# An antibody Fv against a Nitrospirota DUF1508 domain-containing protein

Target sequence: MTQSVTYKGYTIQPAPRHLVDTGQWELNVFISWITEDGEDSRHFVKTGRYATEEEATAQCIVYGRQIVDGQVPGSSVG

Starting Fv, with the heavy (H:) and light (L:) chains each numbered sequentially: VH: EVQLVESGGGLIQPGGSLRLSCVVSGFTRKGYDMSWIRQAPGKGLEWVSVISSRDIKEYADSVKGRFTISRDSSQNTLYLQMNSLRAEDTAVYYCARDEKDYDAWGQGTLVTVSS VL: DIQMTQSPSPLSASVGDRVTITCQASQDIFIFVNWYQQKPGKAPKLLIHDANKLQAGVPSRFSGSGSGTDFTFTISSLQPEDIATYYCQQDLNDIVTFGGGTKVEIK

All structures and binding outcomes here are computed predictions, and none has been measured experimentally.

## CDR-L3 and the region around target K8

The first design is H:D33H/L:D28Y. H:D33 packs on target K8 (unprefixed residues are always the target's), and L:D28 sits near the like-charged E54. The pair is predicted to improve binding and becomes the parent. H:H33 keeps K8 and hydrogen-bonds to D69, while L:Y28 packs against E54 and hydrogen-bonds to it. H:D98 gains a salt bridge to K8, though L:D94 loses some contact with T6. Relief of charge repulsion plausibly helps, but neither mutation is tested alone.

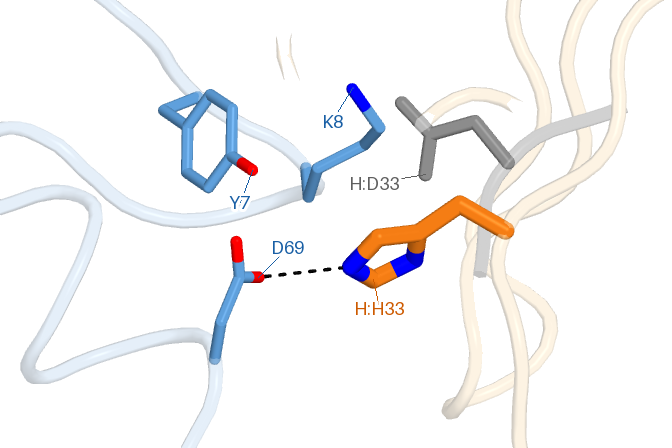
H:D33H with target Y7, K8 and D69, showing the old side chain in gray, the new one in orange and target residues in blue. Dashes in these pictures mark polar contacts in a single prediction; the text follows the consensus of the predictions, so the two can differ.

L:D94L replaces an aspartate that packs on Y7 and hydrogen-bonds to the K8 backbone. Predicted binding is far weaker, and the model cannot place the Fv reliably. Leucine is similar in size but cannot accept a hydrogen bond, so it probably leaves the target's backbone without a partner.

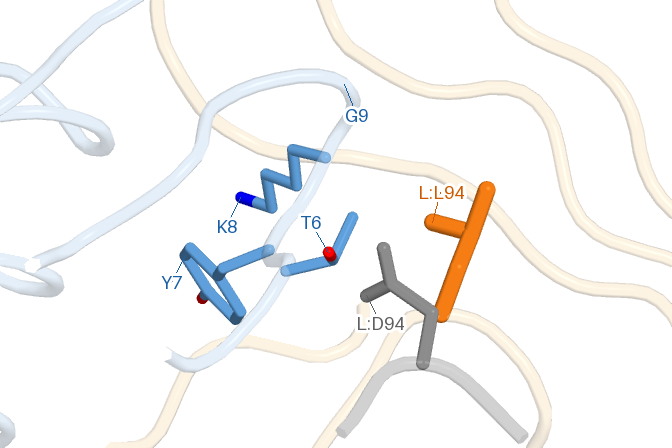
L:D94L beside target T6, Y7, K8 and G9.

Nearby, L:L92 packs on V5 and makes a backbone hydrogen bond to R65. L:L92F is predicted to impair binding severely. The phenylalanine keeps both interactions, and small gains appear at K8 and E54, but L:N93 loses its hold on V5 and T6. The larger ring may push the neighboring part of CDR-L3 off the strand.

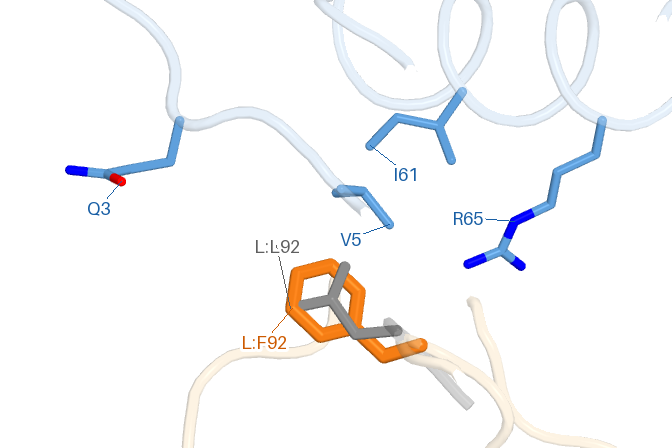
L:L92F with target Q3, V5, I61 and R65.

H:H33N/L:D94Q changes the histidine touching K8 and D69, along with the aspartate at Y7 and K8. This design is predicted to bind much more weakly. H:N33 retains only K8, and L:Q94 merely packs on T6. H:G31 picks up a backbone hydrogen bond to K8, but the H:D98 salt bridge and an L:N93 bond to T6 disappear. Losing the carboxylate at L:94 is a likely contributor, although H:H33N may share the cost.

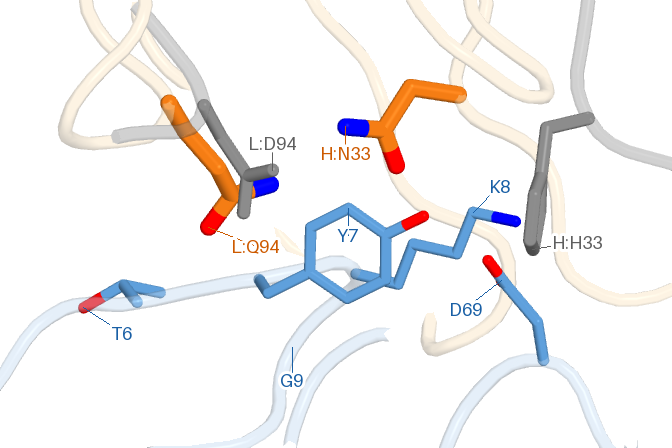
L:D94Q and H:H33N with target T6 through G9 and D69.

L:L92Y puts tyrosine in place of the leucine that meets V5 and R65. The predicted loss of binding is large. L:Y92 only grazes V5, T6 and R65, and the whole Fv shifts, breaking the H:H33 bond to D69 and bringing H:R54 near the like-charged R42. Together with the phenylalanine result, this suggests there is too little room for an aromatic ring.

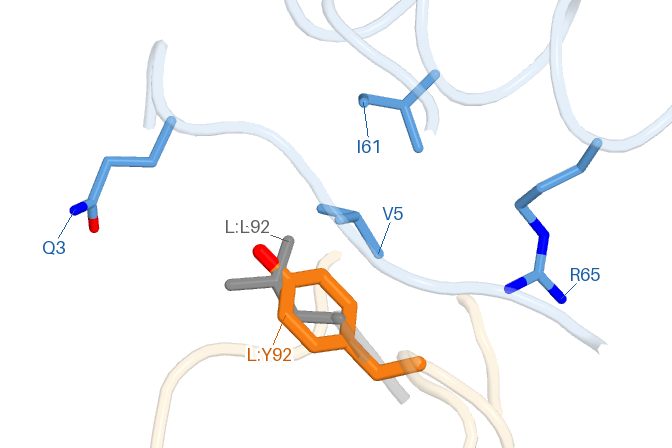
L:L92Y among target Q3, V5, I61 and R65.

## CDR-H3, CDR-L1 and the target helix

H:D98K reverses the charge of the aspartate that forms a salt bridge with K8. It is predicted to bind more tightly and is carried forward. The lysine itself hardly reaches Y7 and K8. H:E99, however, gains a backbone hydrogen bond to K8, and L:D94 gains backbone bonds with T6, while the bonds from H:H33 to D69 and H:R54 to Y10 are lost. Better seating along the target's backbone may outweigh the salt bridge, since exposed ion pairs are often worth little.

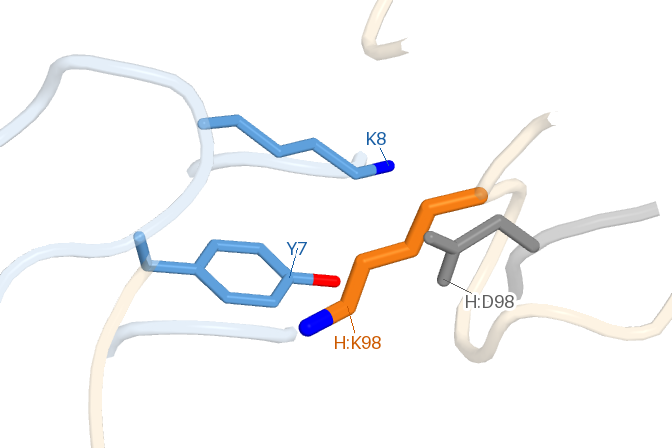
H:D98K next to target Y7 and K8.

L:F32 lies across A58, I61, V62 and R65 on the helix. With L:F32S, the Fv is predicted to bind far more weakly, and no dependable docking emerges. A small polar serine presumably cannot cover this largely nonpolar patch.

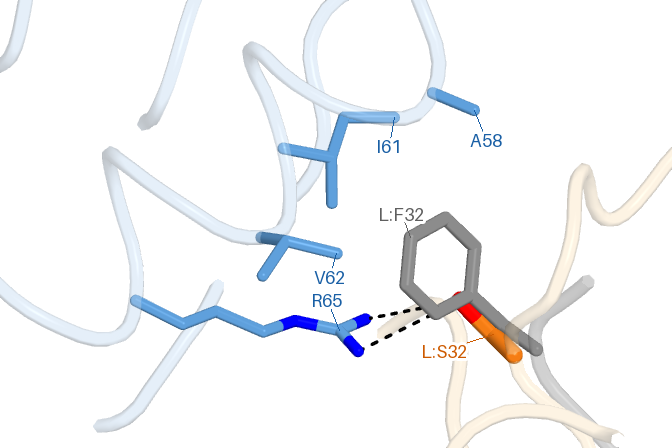
L:F32S with target A58, I61, V62 and R65.

Next comes H:K100G/L:D94N. H:K100 only brushes Y7, K8, D69 and Q71, whereas L:D94 packs on T6 and Y7 and hydrogen-bonds with T6, K8 and G9. The pair is predicted to impair binding greatly, leaving the orientation of the Fv uncertain. Asparagine keeps the shape of aspartate but lacks its charge and swaps an acceptor for a donor, which may suit this backbone poorly. The glycine could also loosen CDR-H3, so the cause is not isolated.

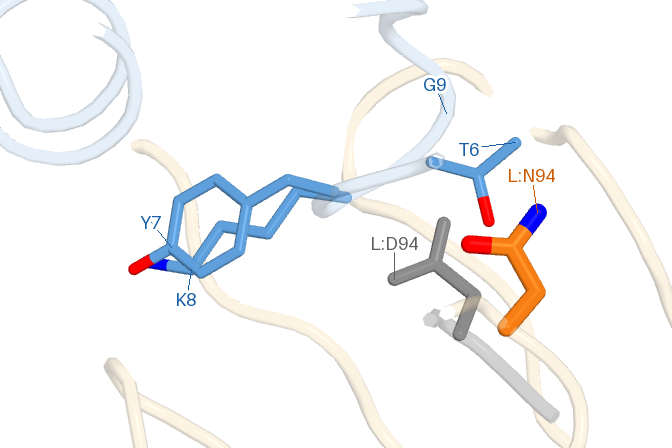
L:D94N with target T6 through G9, after superposing variant and parent.

In H:Y32Q/L:Y28K, the heavy-chain tyrosine has no consistent target contact, and the light-chain one packs on E54. Predicted binding improves, making this the new parent. H:Q32 likewise makes no lasting contact, L:K28 packs on E54, and L:F30 now touches E54 too. A positive charge should suit that glutamate, but no salt bridge appears, and an indirect effect of H:Y32Q remains possible.

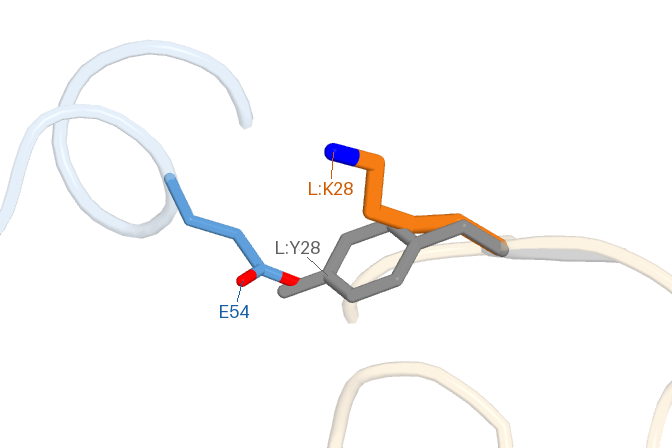
L:Y28K alongside target E54.

H:K100H/L:F30L alters a lysine that skims Y7 and a phenylalanine that covers E54, T57, A58 and I61. Binding is predicted to stay about the same, so the parent is kept. H:H100 packs on and hydrogen-bonds to D69 and Q71. L:L30 reaches only E54 and A58, L:I31 joins it on A58, and L:K28 leaves E54. Gains on the heavy chain may offset thinner packing on the helix, or both mutations may matter little.

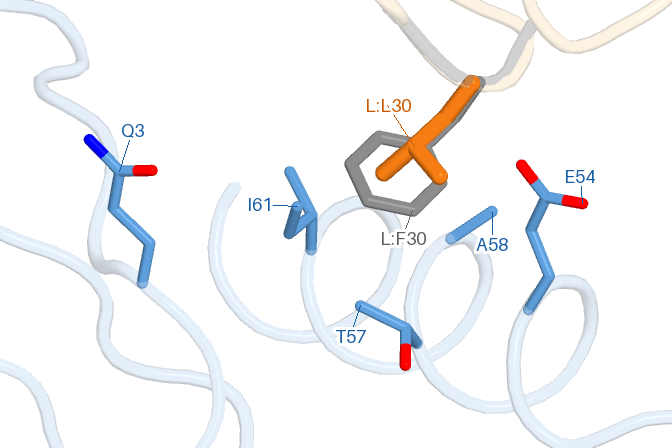
L:F30L with target Q3, E54, T57, A58 and I61.

L:F32Q tries a longer polar side chain in place of the ring on A58, I61, V62 and R65. It is predicted to bind much more weakly. The Fv docks differently, with L:Q32 against R42 and H43 and hydrogen-bonded to the H43 backbone. As with serine, the original arrangement seems to need a hydrophobic side chain on the helix.

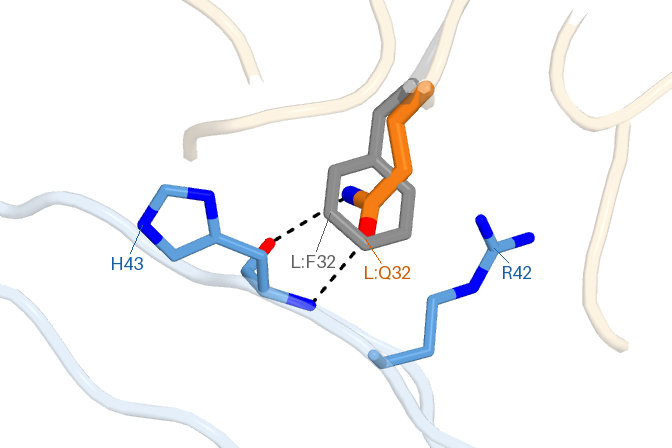
L:F32Q with target R42 and H43, after superposing parent and variant.

## CDR-H2, CDR-L3 and the target strands

H:R54 packs on Y10 and W33 and hydrogen-bonds to the backbones of I34 and G78, while H:E99 makes a backbone hydrogen bond to K8. H:R54G/H:E99R is predicted to impair binding. H:R99 preserves the K8 bond, but H:G54 has no persistent contact, which points to the missing side chain at H:54 as the likelier cause.

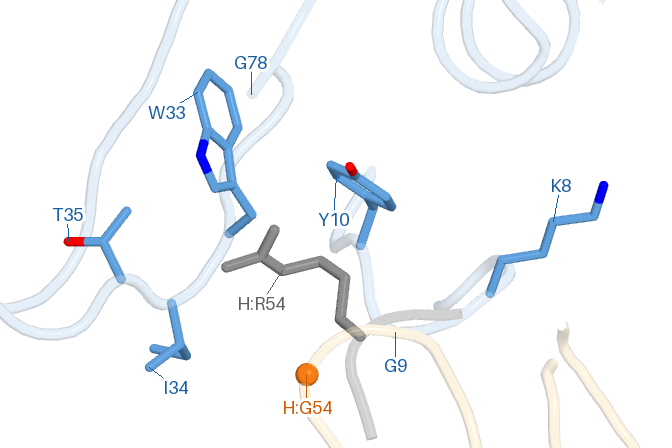
H:R54G with target K8, G9, Y10, W33, I34, T35 and G78.

H:R54M/H:I56M changes that same arginine and the isoleucine resting on G9. Predicted binding is essentially unchanged, and the parent stays. H:M54 still packs on Y10 and W33 without the hydrogen bonds, and H:M56 makes only glancing contact with G9. A long side chain lying against the aromatic rings thus appears more important than the arginine's charge.

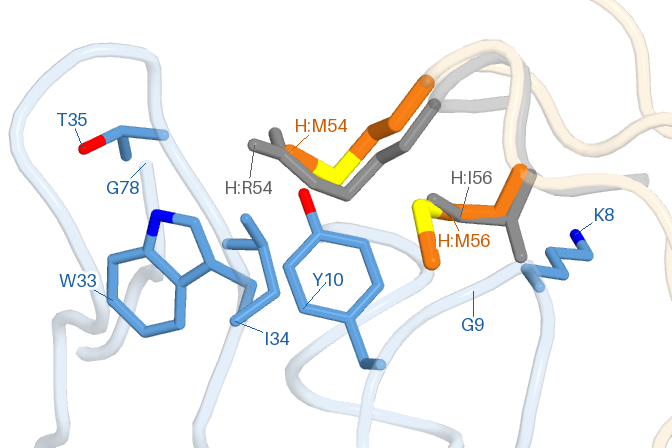
H:R54M and H:I56M with target K8 through Y10, W33 through T35, and G78.

H:S52T/L:N93I replaces a serine packed on K8 and an asparagine that touches V5 and hydrogen-bonds to the T6 backbone. The model predicts no real change in binding, and neither mutation is adopted. H:T52 reaches G9 as well as K8. L:I93 keeps V5 but loses the T6 bond, and L:D94 loses its main-chain pairing with T6. Added nonpolar contact may compensate.

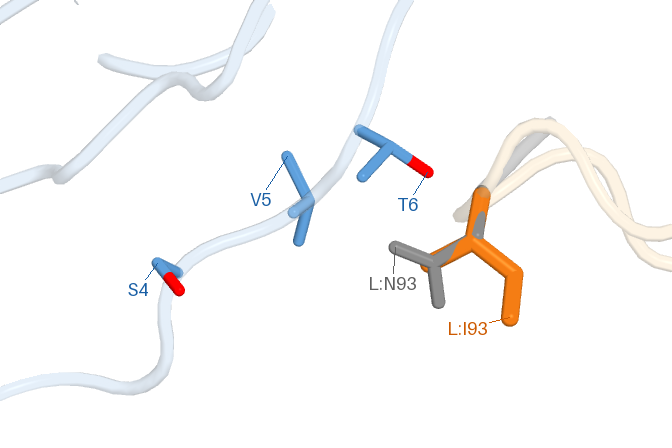
L:N93I beside target S4, V5 and T6.

H:R54S, on its own, shortens the residue spanning Y10, W33, I34 and G78. This design is predicted to bind more weakly. Serine, like glycine, makes no stable contact. With methionine tolerated, the simplest reading is that this position needs enough length to reach the rings.

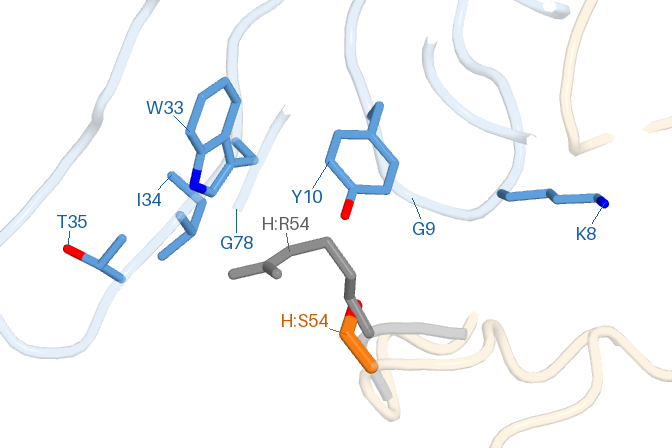
H:R54S with target K8 through Y10, W33 through T35, and G78.

L:N93D/L:D94E changes the asparagine at V5 and T6 and the aspartate that follows the target from T6 to G9. The pair is predicted to impair binding. L:D93 scarcely touches T6. L:E94 packs on T6, Y7 and K8 and keeps the bonds to the K8 and G9 backbones, but loses those with T6. The retained carboxylate may explain why the loss is milder than in the other L:94 designs, although either mutation could cause it.

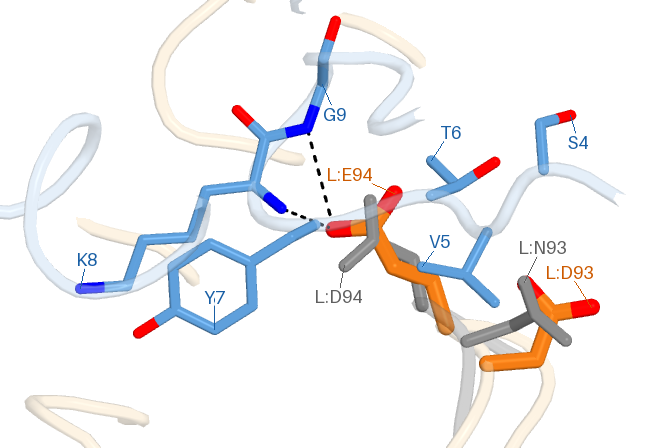
L:D94E and L:N93D along target S4 through G9.

## What the target favors

The best design carries H:Y32Q/H:D33H/H:D98K/L:D28K. It is predicted to bind far more tightly than the starting Fv, with a confidently modelled interface.

Its sequence is: VH: EVQLVESGGGLIQPGGSLRLSCVVSGFTRKGQHMSWIRQAPGKGLEWVSVISSRDIKEYADSVKGRFTISRDSSQNTLYLQMNSLRAEDTAVYYCARKEKDYDAWGQGTLVTVSS VL: DIQMTQSPSPLSASVGDRVTITCQASQKIFIFVNWYQQKPGKAPKLLIHDANKLQAGVPSRFSGSGSGTDFTFTISSLQPEDIATYYCQQDLNDIVTFGGGTKVEIK

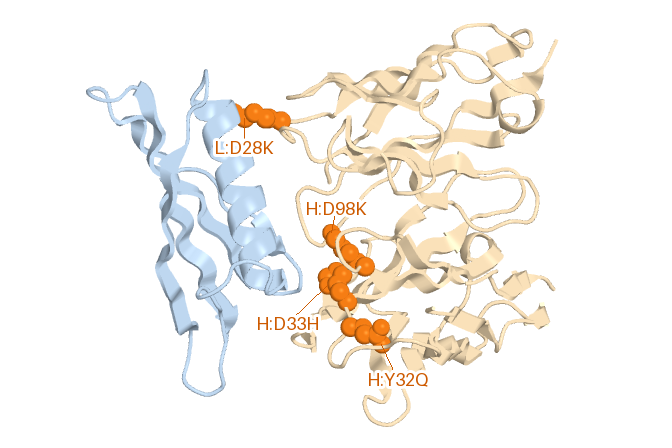
The final complex, with the target in pale blue, the Fv in pale orange and side chains that differ from the start as orange spheres.

The predictions favor a binder that holds the T6–G9 backbone and covers the helix from E54 to R65. For the backbone, they prefer a short carboxylate at L:94, with a leucine at L:92 against V5. For the helix, they prefer phenylalanine at L:32, supported by a hydrophobic residue at L:30. Y10 and W33 call for a long side chain at H:54, either arginine or methionine.

Around this core, the models favor lysine over aspartate at H:98, even at the cost of a salt bridge. Histidine at H:33 and lysine at L:28 belong to the best combination, though each arrived with another mutation. The changes predicted to be costly are aromatic rings at L:92, polar residues at L:32, short residues at H:54 and, above all, loss of the carboxylate at L:94.